Designing a minibinder for a VOC domain-containing protein

How can a small protein hold on to a surface that mixes oily side chains, charged groups and exposed backbone? Burying nonpolar atoms is generally favorable, but each polar group that gives up its water needs a new partner. That is the problem at this site on a VOC domain-containing protein from Mycobacterium montefiorense. All structures and binding effects described here come from computational prediction, and none from experiment.

Target sequence: MSGTDPARVPIRGWLHIEVVHPDPDAAAKFLCDKLGGEIVERELSATVRALAVGVGCVHVRVTGVVFQLVRPIEGLEPWYSVLKQQGPCVHNVTFNVDGLEDARQVLEAAGAVKVAEMDMPLGGLSETEVNRVYVMDARQQAGIRIEMADVPRWVGGQAP

Starting binder, 64 residues: GKSLREKAKLPPGDEDKFEEIRKIIKKAIKIFKKETGDDTATITSLRVRLTKDNTLYIRISRDD

Folding the sequences together gives this model.
């Protein structure tokens, strides 16, 4: 790291906007019907529909924007309470970072709080590989929660 | 911190197992919350792995 730069999270790319919704298929249909969305598979969720936070999530691309539509498992926080208390909504924005633990430390030093972590078989990986993700609450700093994964094979907000 | 480890065997076959996996994880979360007495506010770490022989491993933990 250059000695002149402030600490910064190295971003490889953007993965998706993550939405909590009680009926992801209905939300996907709305995006496809009204905004011309296309249901897409991506490496993070390739096994995929499989074992994301909500198990059986749906991804829809609208132009360059990918939405991950998730029905949270009852009791799995913070996703479940956000849906229950606020109704269907954007939960977080998810980035592909280079160096997950360093990224967490940079965001924590800036005041964000880790509110979840998961090890799951995400995107492009075999059923037996796991990927650590962190959810950082940066609502005070930037108005959003930030989810971070470290997936070198996946770049940008588009499926490969 | 507190943790719970569970495993469950899923039936063989290639049909979609998502709802069965969801039920198993939901049950594990319920057990974890009952055993810790914490229904709401604690960070929950969830780790899930599905093996080739259809065994689902679940670990739930709480940061204290």
């Amino acid at each position: 790291m250059s000695g002149t730069d402030p600490a910064r999270v190295p971003i490889r790319g953007w993965l998706h906007i993550e939405v909590v919704h009680p009926d992801p298929d209905a939300a996907a249909k709305f995006l496809c019907d009204k905004l011309g969305g296309e249901i897409v598979e991506r490496e993070l969720s390739a096994t995929v529909r499989a074992l994301a936070v909500g198990v059986g999530c749906v991804h829809v691309r609208v132009t360059g924007v990918v939405f991950q539509l998730v029905r949270p498992i009852e009791g799995l926080e913070p996703w479940y309470s956000v849906l229950k208390q606020q109704g269907p909504c954007v939960h977080n924005v998810t980035f592909n970072v280079d160096g997950l633990e360093d990224a967490r430390q940079v965001l924590e030093a800036a005041g964000a709080v880790k509110v979840a972590e998961m090890d799951m078989p995400l995107g492009g990986l075999s059923e037996t590989e796991v990927n650590r993700v962190y959810v950082m609450d940066a609502r005070q700093q930037a108005g959003i929660r930030i989810e971070m994964a470290d997936v070198p094979r996946w770049v940008g907000g588009q499926a490969p | 911190g507190k943790s719970l480890r569970e495993k469950a065997k899923l039936p063989p076959g290639d049909e979609d197992k998502f709802e069965e996996i969801r039920k198993i994880i939901k049950k594990a979360i319920k057990i974890f919350k009952k055993e810790t007495g914490d229904d709401t506010a604690t960070i929950t770490s969830l780790r899930v792995r599905l093996t080739k022989d259809n065994t689902l491993y679940i670990r739930i933990s709480r940061d204290d």

Each variant is made from the working design, the best binder so far, and compared with it. Mutations always refer to the binder.

What does R22V/I29L do? In the binder's first helix, R22 hydrogen-bonds to the backbone of target G54 and R71, while I29 rests against target G75 and L76. Predicted binding is reduced. The variant has no reliable placement, so its contacts cannot explain the result, although valine could not supply arginine's side-chain hydrogen bonds.

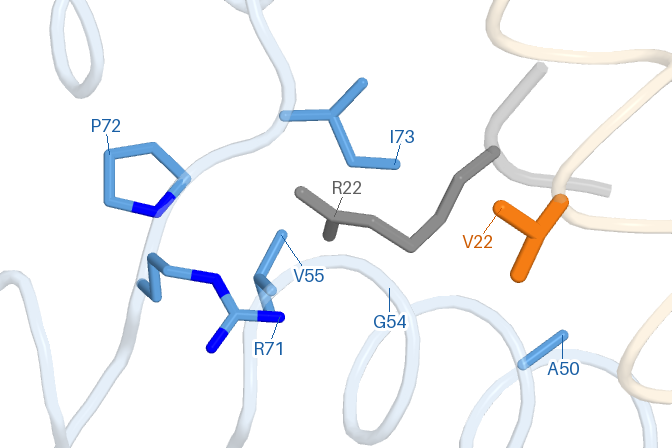
R22V, with the old side chain gray, the new one orange, and target residues including G54, V55 and R71 blue. In every panel, a dashed line is a polar contact in that particular model; some don't hold up in repeat predictions, and the text doesn't count them.

How does F18M/R49M fare? Binder F18, in the helix, lies against target R49, A50, V55 and G56; the binder's own R49, on a strand, only grazes target T128. The variant comes out behind in the prediction. Its position on the target is too uncertain to show why.

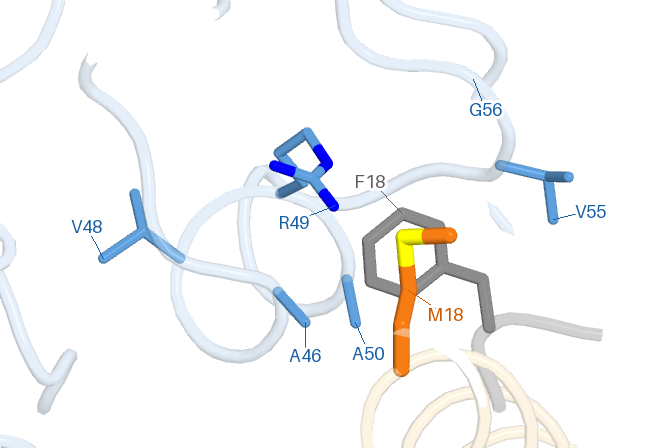
F18M beside target R49, A50, V55 and G56.

What happens with K33R/D63L? The binder's helical K33 hydrogen-bonds to the backbone of target G75, and its loop residue D63 sits near the similarly charged target E117. The pair is predicted to boost binding and joins the working design. R33 forms a salt bridge with target E74, which binder K26 releases, and L63 lies along target K114 through E117. Trading charge repulsion for nonpolar contact plausibly helps, though either mutation could contribute.

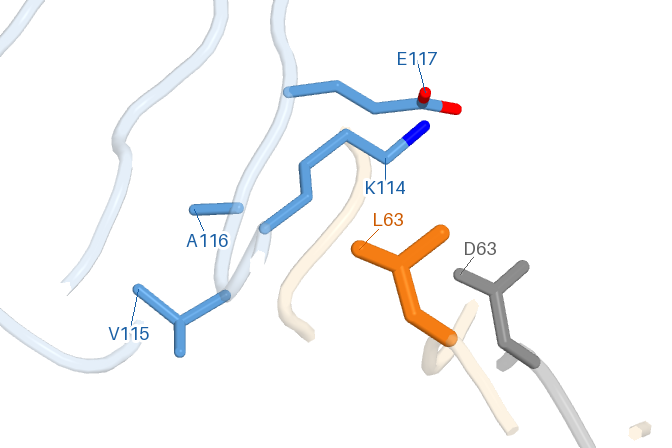
D63L with target K114, V115, A116 and E117.

What about F18A/L46M? Binder F18 now touches target R49 and A50. On the binder's strand, L46 meets target L76 and M118 and makes backbone hydrogen bonds with target E117 and D119. Predicted binding is improved, and both mutations are kept. A18 contacts target A50 and V53, while M46 retains leucine's partners. Binder D14 gains a salt bridge to target R49, and binder K17 and I21 reach target A50 and G54, respectively. Less bulk at position 18 may let the two helices settle together.

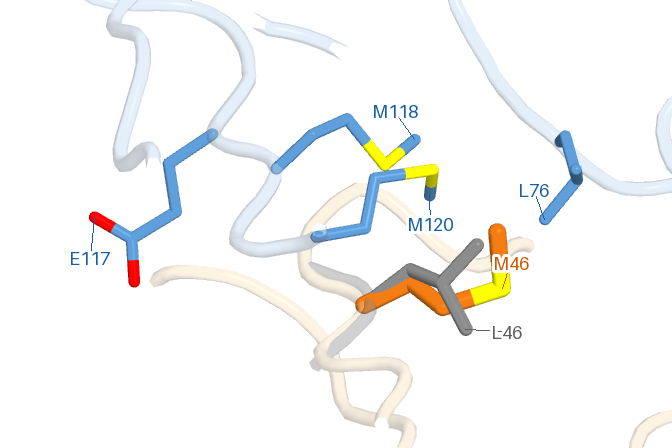
L46M among target L76, E117, M118 and M120.

How does R22S/I43V compare? Binder R22 bonds to the backbone of target V55 and R71 and touches G54 and I73. The binder's loop residue I43 contacts target L76 and pairs its backbone with G75 and E77. This variant is inferior by the score. V43 preserves those contacts, but S22 keeps only target G54, suggesting that serine is too short to reach arginine's hydrogen-bond partners.

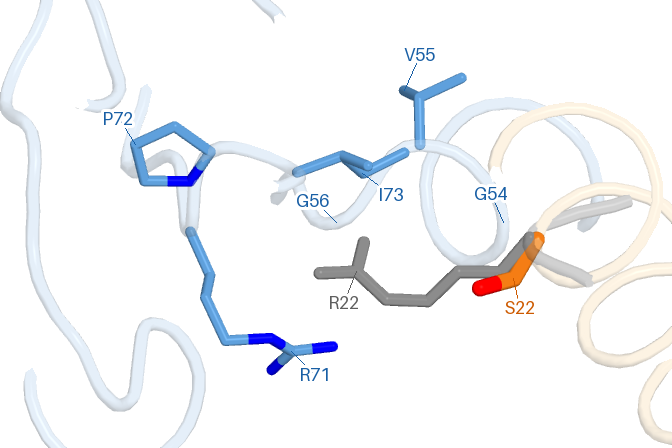
R22S near target G54, V55, R71 and I73.

What follows from I21V/L63A? Binder I21 sits against target L51 and G54, and L63 covers the target strand from K114 to E117. Predicted binding is greatly reduced. V21 keeps both partners, whereas A63 makes no lasting contact. The loss of leucine's nonpolar surface is therefore the likelier cause.

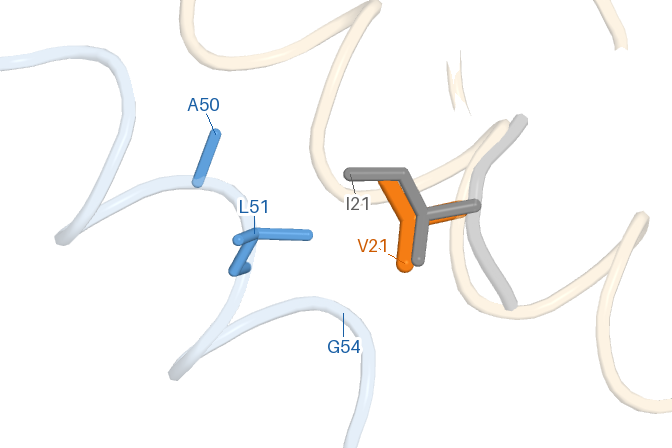
I21V with target A50, L51 and G54.

And R33E/L63R? Binder R33 pairs with target E74, while L63 lies on that same target strand. The variant falls far behind in the prediction. E33 merely brushes target G75, and R63 finds no stable partner. Glutamate may be repelled by target E74, and arginine probably prefers water to the patch that leucine covers.

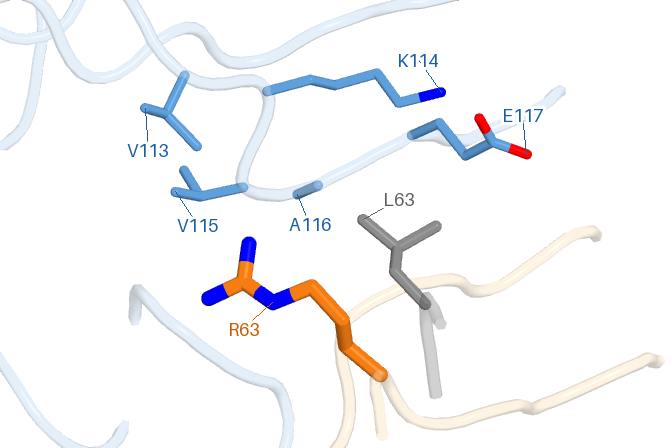
L63R beside target residues V113 through E117.

What is the effect of T42V/T44V? Both binder threonines touch target E77; T44, on the strand, also contacts target A116 and shares a backbone hydrogen bond with E117. The change is predicted to be deleterious. V42 still meets target E77, but V44 loses its backbone bond, and binder I43 loses its bond to target G75. Since valine resembles threonine in shape, the hydroxyl groups may help keep this stretch aligned.

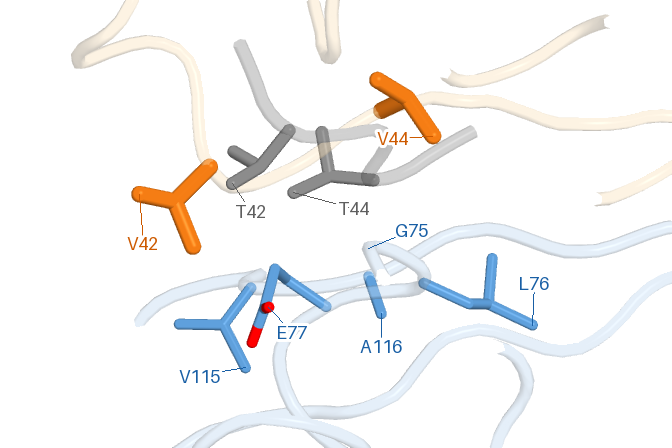
T44V and T42V with target G75, L76, E77, V115 and A116.

Where does I29V/R49M land? Binder I29 touches target L76. Binder R49 by now forms a salt bridge with target D119, bonds to its backbone and leans on V130. The pair is predicted to diminish binding sharply. V29 hardly reaches the target loop, and M49 holds no steady contact. Both the shorter side chain and the missing charge could matter.

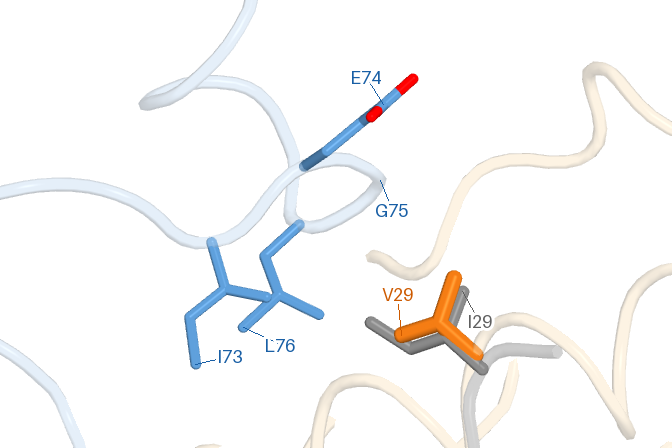
I29V facing target I73, E74, G75 and L76.

How does I43M/R49K perform? Binder I43 engages the target loop from G75 to E77, and binder R49 holds target D119. Predicted binding is reduced. Neither new residue keeps a stable contact. Positive charge alone may be insufficient at position 49, since lysine lacks arginine's broad hydrogen-bonding head, but the lost loop contacts could also account for the result.

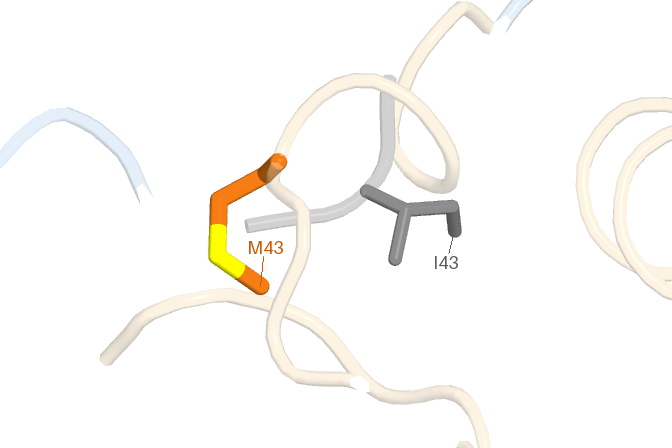
I43M, with the old binder overlaid on the new pose and no target residue near enough to draw.

What does D14Q/L50H bring? The binder's helical D14 forms a salt bridge with target R49, and its strand residue L50 touches target T47. The variant is inferior by the score. The binder shifts: Q14 makes only glancing contacts, H50 bonds to the backbone of target E127, and several helix contacts disappear. The new interactions apparently do not repay those lost.

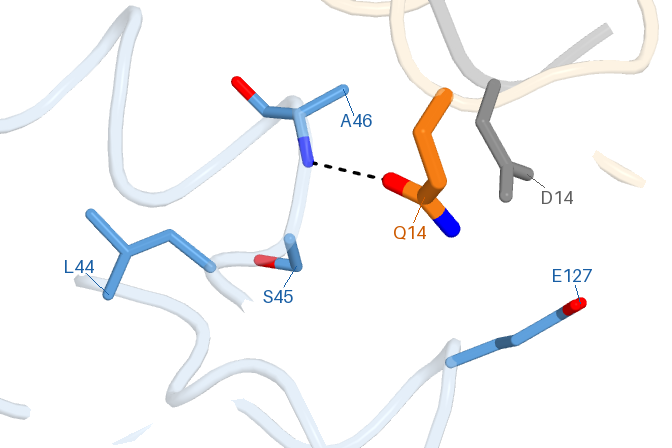
D14Q near target L44, S45, A46 and E127, with the old binder overlaid on the new pose.

What comes of R47Q/V48A? On the binder's strand, R47 makes a salt bridge with target D119, while V48 touches target L51 and M120 and pairs its backbone with D119. Predicted binding is essentially unchanged, and the working design stays as it is. Q47 still touches target D119, and A48 keeps valine's contacts. This salt bridge seems dispensable, and position 48 may act mainly through its backbone.

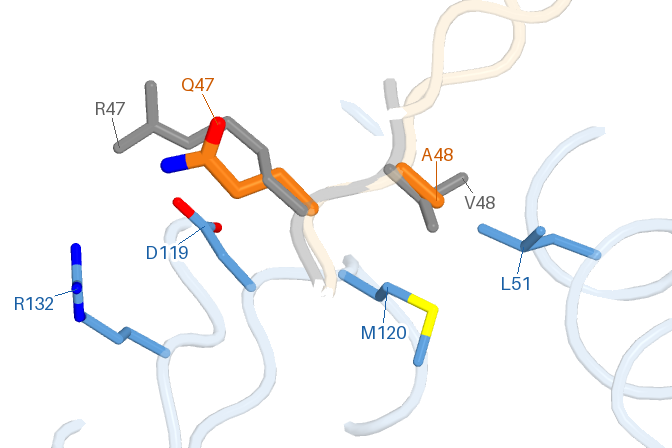
V48A and R47Q with target L51, D119, M120 and R132.

How about M46I/R49S? Binder M46 contacts target L76 and M118 and bonds to the backbone of E117 and D119; binder R49 also grips target D119. The variant comes out far behind in the prediction. I46 touches target M120 instead and loses the E117 bond, while S49 only skims target E127. Branching near the backbone may fit poorly at position 46, and serine cannot replace the salt bridge.

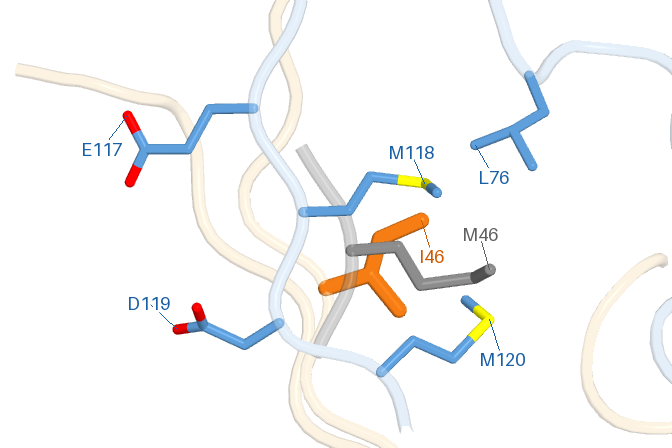
M46I among target L76 and E117 through M120.

What does the prediction make of A18V/R47H? Binder A18 meets target A50 and V53, and R47 pairs with target D119. The mutations are predicted to diminish binding. V18 keeps alanine's partners and H47 hydrogen-bonds to target E117, but binder R22 loses its bond to target R71 and its contact with I73. Extra bulk at position 18 may nudge the helix, though histidine could share the responsibility.

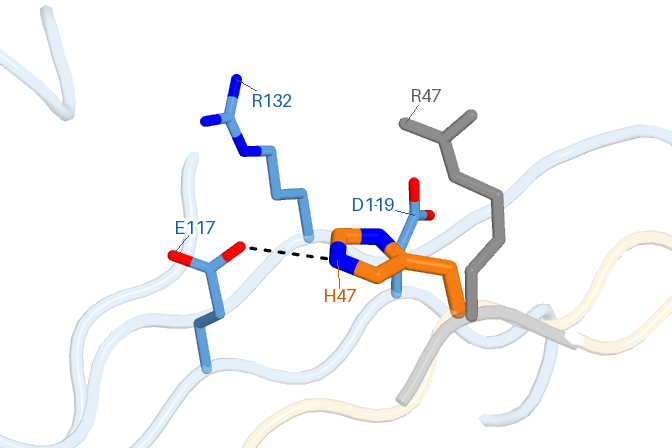
R47H beside target E117, D119 and R132.

What happens with A18G/S45K? Binder A18 faces target A50 and V53, while S45, on the strand, hydrogen-bonds to target E117. This variant is superior by the score and becomes the working design. G18 scarcely contacts the target, binder I21 gains target A50, and K45 rests against target E117 without the hydrogen bond. A closer helix fit or lysine's attraction to an acidic surface might help, but the contacts do not settle which.

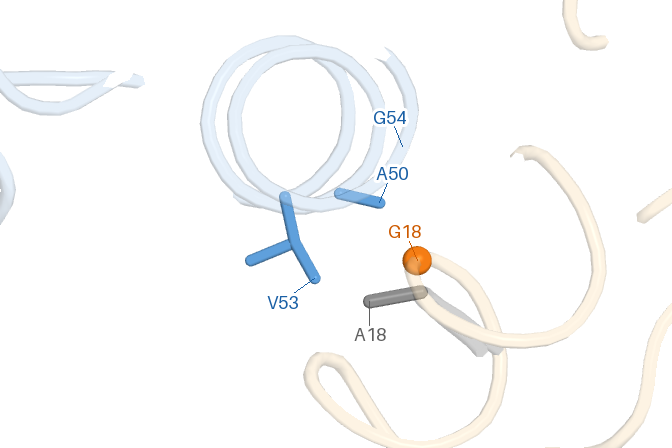
A18G opposite target A50, V53 and G54.

How does R47K/V48L compare? Binder R47 has its salt bridge to target D119, and V48 touches target M120 while bonding to the D119 backbone. The pair is predicted to be roughly neutral and is not carried forward. K47 touches target D119 without a salt bridge, and L48 adds target L51. Again, these side chains seem able to vary while the backbone pairing holds.

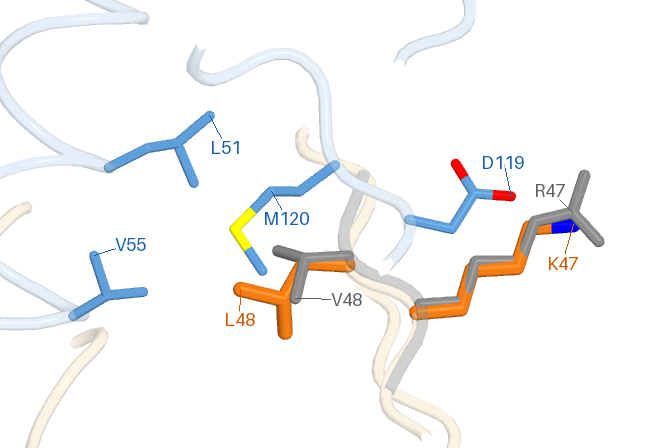
V48L and R47K with target L51, V55, D119 and M120.

Which design is best overall? It carries F18G/K33R/S45K/L46M/D63L, has a confidently modelled interface, and comes out far ahead of the starting binder in the prediction.

Its sequence: GKSLREKAKLPPGDEDKGEEIRKIIKKAIKIFRKETGDDTATITKMRVRLTKDNTLYIRISRLD

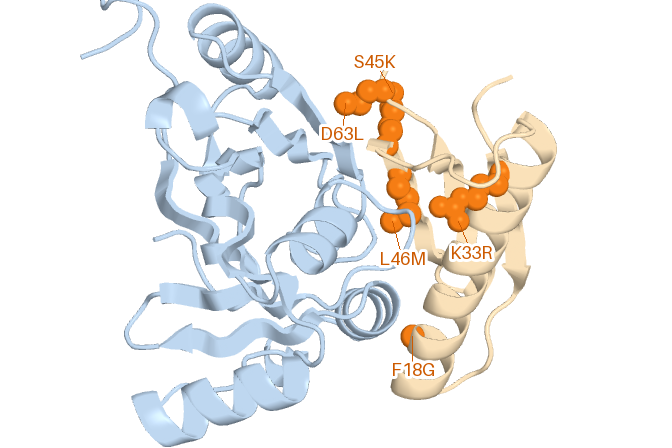
The final complex, with the target pale blue, the binder pale orange, and side chains that differ from the start as orange spheres.

What, then, does this target want from a binder? Because the mutations come in pairs, preferences at single positions are inferences. The predictions favor a binder whose residues 43 to 48 pair their backbone with target G75, E77, E117 and D119. Along that stretch they favor keeping T42, I43 and T44, with a flexible nonpolar methionine at 46 against target L76 and M118, and possibly lysine at 45. Nearby, leucine at binder position 63 covers target K114 to A116. Arginine is favored at three binder positions: 22 for hydrogen bonds to the target backbone, 33 for target E74, and 49 for target D119. The binder's helix does best with a very small residue at 18, an acidic D14 opposite target R49, and its isoleucines at 21 and 29 retained.

What should be avoided? The predictions disfavor bulk at binder position 18, short side chains at 22, an acid at 33, isoleucine at 46, and alanine or a charged residue at 63. Every tested replacement of binder R49, even lysine, accompanies a drop in predicted binding. There is more freedom at 47, where glutamine and lysine are tolerated, and at 48, which accepts nonpolar side chains from alanine to leucine.